Target, a four-helix bundle protein from Weeksellaceae: MCHDAVCLMIELAKIPVYRVIFRLHIYIDRVVNAYPKKYYHTIGQRIIKTNLAVVETLYSIATSQGKPQQKHFKRMTRKIDQLKLYMRLSFECRLLKVKQMTCIFREITNIEKQLYLWQQSQKLC

Starting binder, a 66-residue minibinder: MEKEIFLRILEEAIRKVRELTKEAKKAIEENGGDDDEIDDKLMELEFKEADKIFMKTVAEAILEAL

The two are predicted to dock like this:
């Protein structure tokens, strides 16, 4: 029975940063799926993979503690930095409008602030 | 393990949000909305509904597991 996985899903949904990551994931996925074909198969695929890796790394953070958890926080920072790079490149290639870029980076900044606070709270334990 | 179930539920929730936004996009286009209005309204809908749809998808998975 998959009881433990379902209980974990409920607990993850209560974490505020999870909600921000999940809604941003959906938005980026929709935006990238609208890229012209040649960009969809190049930078688009990199964004899709990185977008999923952010969610997977959040799962790893939430299901770990101590030294392994700190390692996952570092991995999360790297994945978010990669996502930021790809979104800037998309904007330079005119794949994103100014408003889309502004929204995405505002959400990312919110995520980064929440992740920093979460990581600091785990170090004190 | 639980990671695979997590990803499956996440994918199902994403699919449900996409269906909702697809219907909303169609309605905006039928009323003469342009690309900017479509993006604005779909983003608002996604931000408003994603959490609700995710929690509903989790609840459905719990009921099927029982």

The binder lays two helices across a mostly helical site. Nonpolar target residues, including Met9, Phe22, Ile26 and Val55, are bordered by charged ones such as Arg19, Arg23, Asp29, Arg30, Lys97 and Lys99. All structures and binding changes here come from a computational model's assessment of predicted interfaces, not from measurement.

Every change is made to the binder, and each design is compared with the baseline, the best one up to that point.

## Positions 36, 42 and 51

In helix 2, Asp36 pairs with target Lys97, Leu42 rests against target Arg30, and Asp51 pairs with target Arg19. Does p.Asp36Asn/p.Leu42Phe/p.Asp51Leu leave predicted binding intact?

No, it impairs it severely, and the model cannot place the binder reliably. Lost acidic partners or the bulkier ring could be responsible.

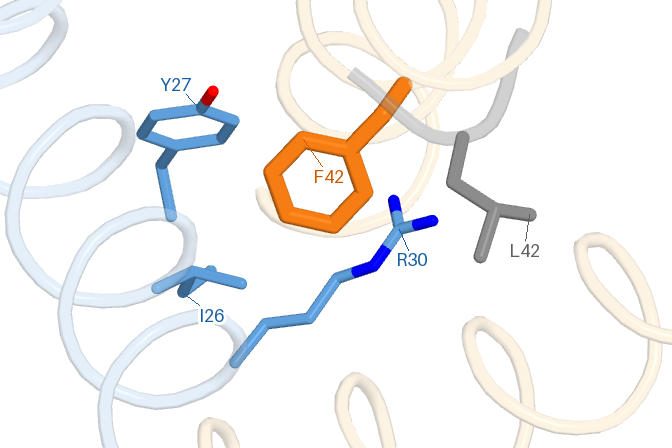
p.Leu42Phe near target Ile26, Tyr27 and Arg30, with the old side chain gray, the new one orange and target residues blue. Only one of the repeated predictions is pictured each time, with dashes for its possible hydrogen bonds; the description keeps to bonds found in a majority of the models.

## Position 9

Ile9, in helix 1, touches target Met9. Is the p.Ile9Arg variant predicted to bind less well than the baseline?

Yes, weaker binding is predicted, with no dependable bound arrangement. A long, charged side chain probably suits this nonpolar spot poorly.

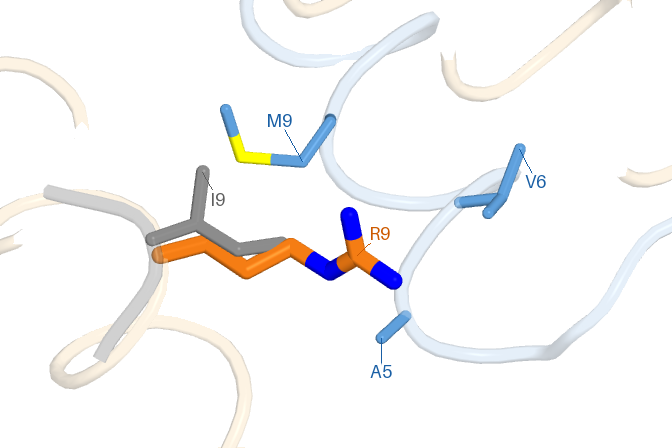
p.Ile9Arg beside target Ala5, Val6 and Met9.

## Positions 39, 40 and 65

Asp39 hydrogen-bonds to target Tyr27 and Gln100 and pairs with target Arg30. Asp40 pairs with target Lys99, while Ala65 grazes target Met1. Is p.Asp39Ser/p.Asp40Glu/p.Ala65His predicted to harm or help the complex?

It is very harmful in the model, leaving the binder's placement uncertain. Serine cannot keep the salt bridge at 39, a plausible cause, though the other changes may contribute.

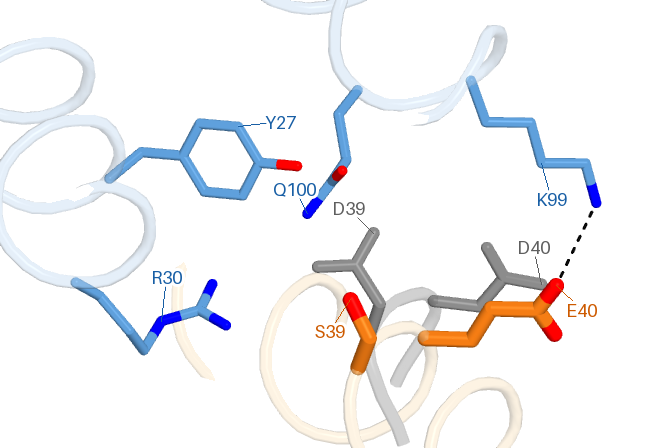
p.Asp39Ser/p.Asp40Glu with target Tyr27, Arg30, Lys99 and Gln100.

## Positions 36, 40 and 46

Asp36, Asp40 and Glu46 form salt bridges with target Lys97, Lys99 and Arg30, respectively. Would p.Asp36Ile/p.Asp40Met/p.Glu46Arg be expected to raise or lower binding?

Lower it greatly, most likely, and no convincing complex emerges. Removing these acids and adding a base presumably spoils the match to a positive surface.

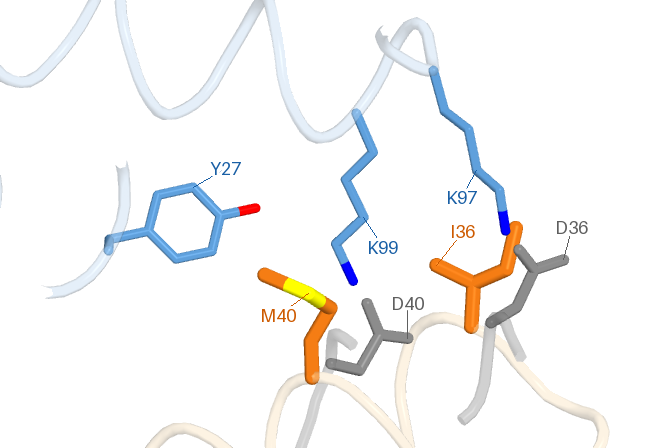
p.Asp36Ile/p.Asp40Met, laid onto the earlier pose, near target Tyr27, Lys97 and Lys99.

## Positions 2, 7 and 58

In helix 1, Glu2 touches target Ala5 and the similarly charged Asp4, and Leu7 meets target Glu56. Val58, in helix 2, contacts target Met9 and Ile10. Does p.Glu2His/p.Leu7Gln/p.Val58Arg leave predicted binding intact?

Yes, and it improves it greatly, becoming the baseline. The binder shifts, bringing His2 against target Leu8 and Gln7 against target Leu52. Arg58 hydrogen-bonds to the backbone of target Ala13 and Lys14, where a helix ends and exposed carbonyls could welcome its donor groups. Relief of repulsion from Asp4 may also help, but this design alone cannot divide the credit.

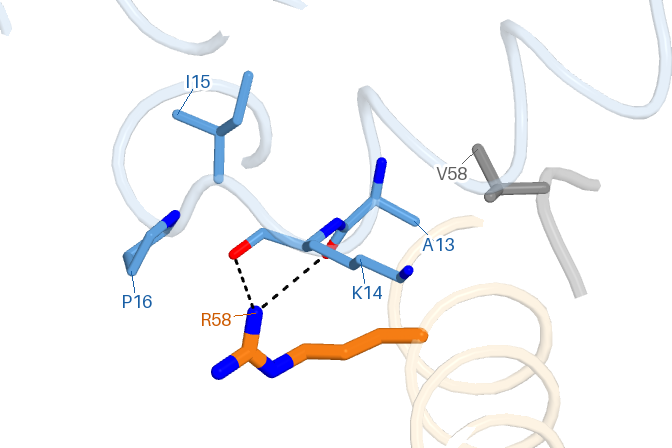
p.Val58Arg, with the old binder laid onto the new pose, near target Ala13, Lys14, Ile15 and Pro16.

## Position 46

Glu46 lies against target Arg30 in a salt bridge. Would the p.Glu46Lys variant be expected to bind less well than the baseline?

Yes, much weaker binding is expected, and the model finds no trustworthy fit. Like the earlier arginine, lysine probably turns attraction into repulsion, and here the charge reversal acts alone.

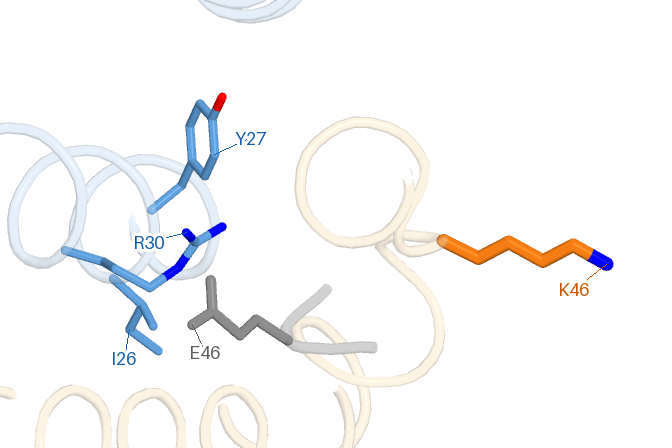
p.Glu46Lys, laid onto the earlier pose, beside target Ile26, Tyr27 and Arg30.

## Position 43

Met43, in helix 2, sits against target Tyr27 and Cys103. Is p.Met43Arg harmful or helpful to the modelled complex?

Helpful, and the change is kept. Arg43 retains both contacts, and binder Asp39 gains packing with Tyr27 as binder Phe47 loses it. Arginine's long stem may substitute for methionine, but its charge lies near target Arg106, so the contacts do not readily explain the gain.

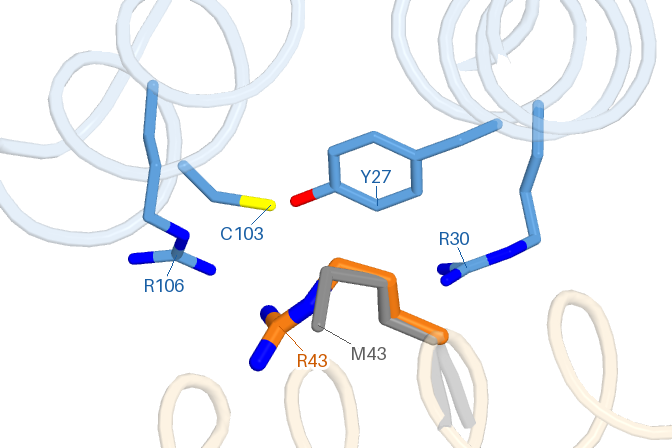
p.Met43Arg among target Tyr27, Arg30, Cys103 and Arg106.

## Position 58

Arg58 bonds to the backbone of target Ala13 and Lys14. Relative to the baseline, would p.Arg58Val be expected to raise or lower binding?

Lower it sharply, most likely. Valine touches target Met9 and Ala13 but its side chain cannot hydrogen-bond, and binder Ile5 loses target Asp4 and Leu8. This reversion isolates Arg58 as important, probably because it anchors the pose.

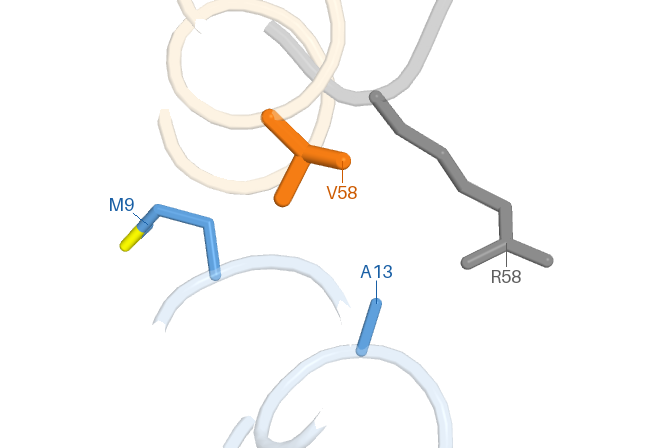
p.Arg58Val, with the old binder laid onto the new pose, near target Met9 and Ala13.

## Position 51

Asp51 now forms salt bridges with target Arg19 and Arg23. Does p.Asp51Met leave predicted binding intact?

No, it impairs it badly, and the bound position becomes uncertain. Methionine, like the leucine tried earlier, offers these arginines no countercharge, which likely explains the loss.

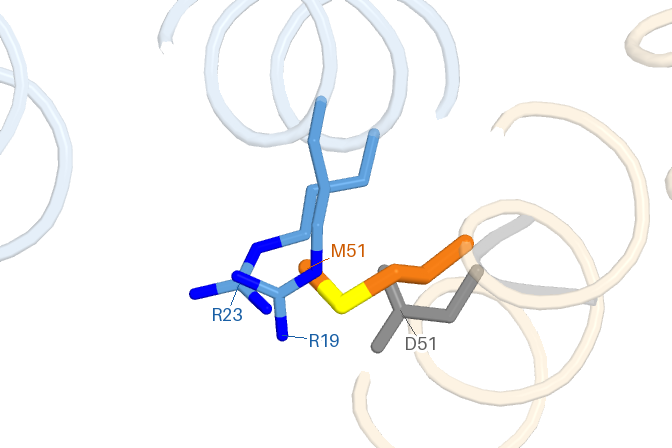
p.Asp51Met, laid onto the earlier pose, facing target Arg19 and Arg23.

## Position 64

Glu64, near the end of helix 2, only brushes target Ile10. Is the p.Glu64Asp variant predicted to bind less well?

No, comparable binding is predicted, and the baseline stays. The shorter acid has no lasting target contact, but there was apparently little to lose.

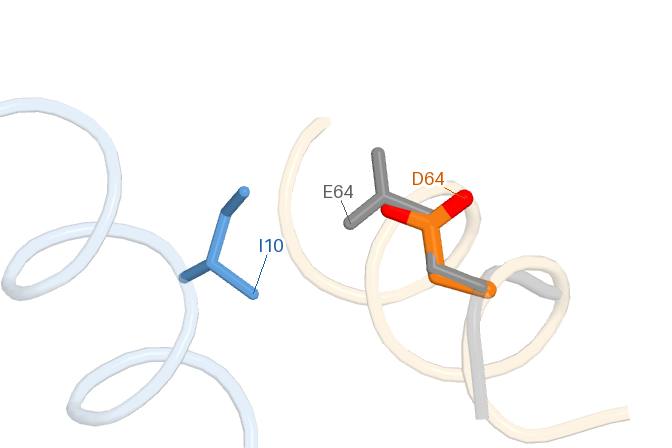
p.Glu64Asp near target Ile10.

## Position 30

The binder's Glu30, in helix 1, makes no persistent contact with the target. Is p.Glu30Ala predicted to be harmful or helpful?

Helpful, and this design becomes the baseline. Ala30 also stays clear of the target, while binder Thr57 gains contact with target Met9. Alanine's preference for helices might steady the binder, but no direct contact accounts for the result.

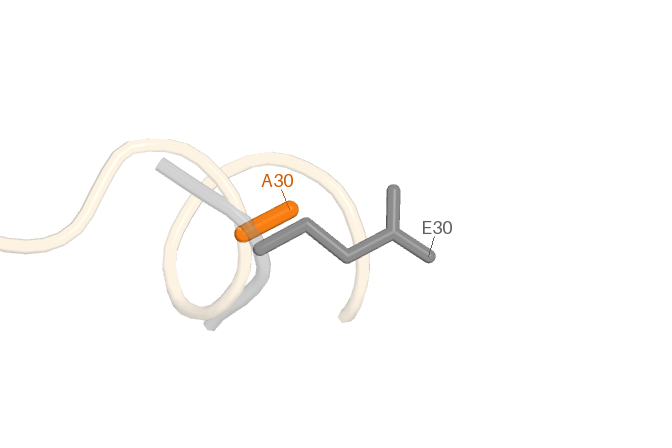
p.Glu30Ala, with no target residue close enough to draw.

## Position 58 with Ala30 present

Arg58 still holds the backbone of target Ala13 and Lys14. Would p.Arg58Val be expected to raise or lower binding in this background?

Lower it greatly, most likely. Valine touches Ala13 without the hydrogen bonds, while binder Glu12 loses target Met1 and binder Ala61 loses target Lys14. Nonpolar contact again seems a poor substitute for the anchor.

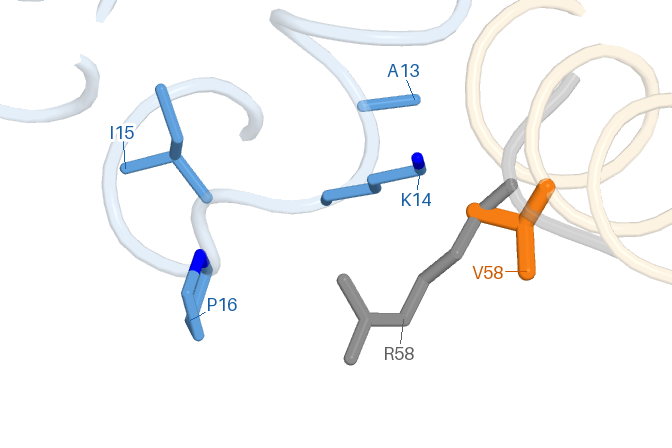
p.Arg58Val beside target Ala13, Lys14, Ile15 and Pro16.

## Position 39

Asp39 links target Tyr27, Gln100 and Arg30 through hydrogen bonds and a salt bridge. Does p.Asp39Glu leave predicted binding intact?

No, it impairs it, although Glu39 keeps the same partners. Elsewhere, binder Asp35 loses its bridge to target Lys97, and binder Leu10 and Ile14 lose target Leu52 and His25, respectively. The longer side chain may preserve its own bonds at the expense of the surrounding fit.

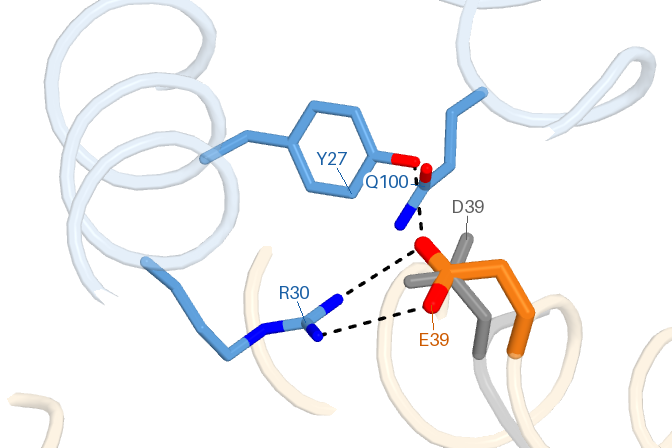
p.Asp39Glu with target Tyr27, Arg30 and Gln100.

## Positions 53, 54 and 58

Ile53 contacts target Phe22, Phe54 nestles against target Ala13, Tyr18 and Arg19, and Arg58 bonds to the target backbone. Would the p.Ile53Phe/p.Phe54Pro/p.Arg58Met variant be expected to bind less well than the baseline?

Yes, far weaker binding is expected. The binder shifts, Phe53 only skims target Arg19 and Phe22, and neither Pro54 nor Met58 maintains target contact. Proline may distort helix 2, and methionine cannot supply arginine's hydrogen bonds, but their effects are not separated.

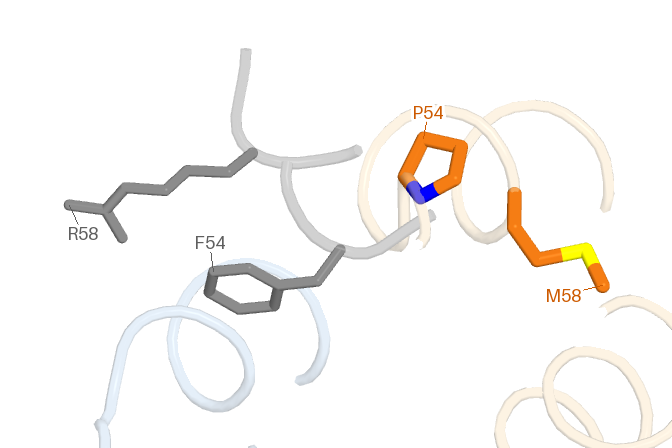
p.Phe54Pro/p.Arg58Met, with the old binder laid onto the new pose and no target residue close enough to draw.

## Position 51 with Ala30 present

Asp51 remains paired with target Arg19 and Arg23. Is p.Asp51Met harmful or helpful to this modelled complex?

Very harmful, again with no reliable placement. The repeat supports the inference that these arginines need an acidic partner.

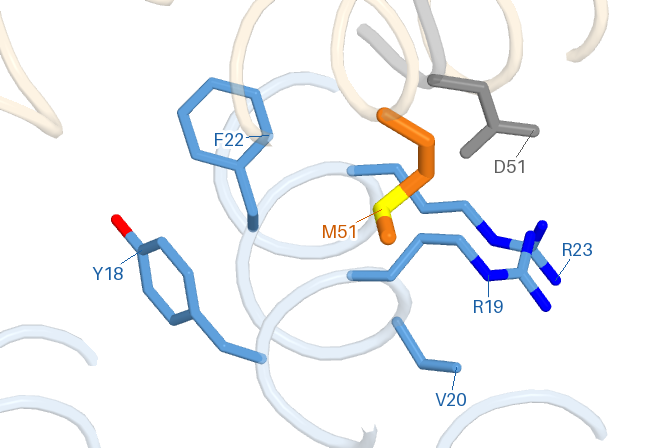
p.Asp51Met, laid onto the earlier pose, near target Tyr18, Arg19, Val20, Phe22 and Arg23.

## Position 2

His2 now makes only glancing contact with target Leu8, Glu56 and Tyr59. Would p.His2Asn be expected to raise or lower binding?

Neither; predicted binding is about the same, and the baseline stays. Asn2 has no regular partner, while binder Met1 gains contact with target Tyr59. Histidine itself appears dispensable here.

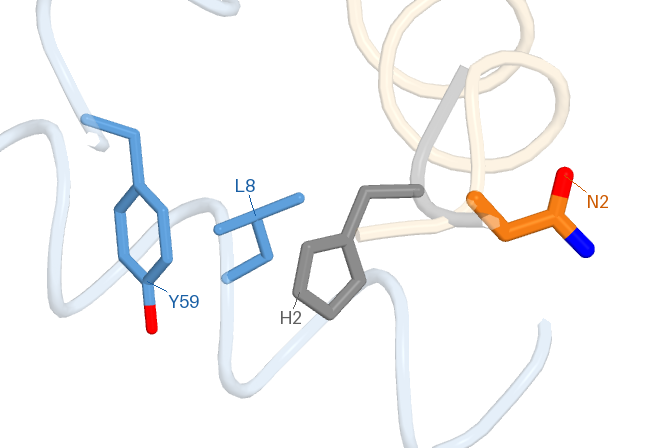
p.His2Asn near target Leu8 and Tyr59.

## What the target wants

The best design overall carries p.Glu2His/p.Leu7Gln/p.Glu30Ala/p.Met43Arg/p.Val58Arg. It has a confidently modelled interface and is predicted to bind far better than the start.

Final binder: MHKEIFQRILEEAIRKVRELTKEAKKAIEANGGDDDEIDDKLRELEFKEADKIFMKTRAEAILEAL

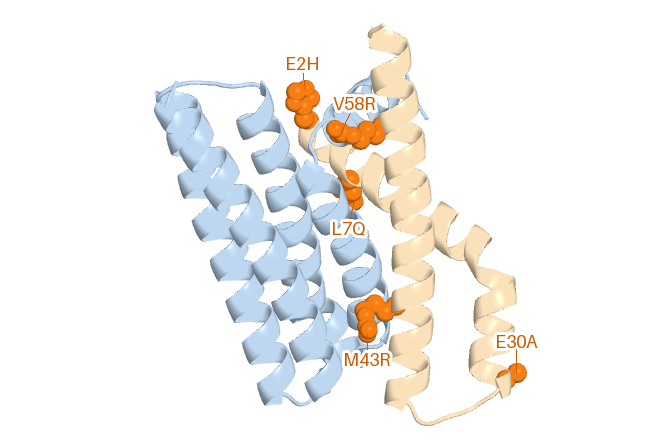
The whole final complex, with the target pale blue, the binder pale orange and side chains that differ from the start as orange spheres.

The predictions favor acids along helix 2, facing the target's basic residues. Asp51 serves target Arg19 and Arg23, Glu46 serves target Arg30, and position 39 prefers aspartate to glutamate for reaching target Tyr27, Arg30 and Gln100. Binder Asp35 and Asp40 add bridges to target Lys97 and Lys99, though neither was tested alone.

Arginine is strongly favored at 58, where it bonds to the backbone of target Ala13 and Lys14. More modest predicted gains come from arginine at 43, against target Tyr27 and Cys103, and from alanine at 30, away from the interface. Binder Phe6, Ile9, Leu10, Ile14, Phe47 and Phe54 supply nonpolar contact, although among them only Ile9 was changed in isolation. Positions 2 and 64 tolerate the conservative changes tried.

The predictions argue against arginine at 9, positive charge at 46, and nonpolar side chains at 51 or 58. Proline at 54 is also suspect, though it appeared only alongside other changes.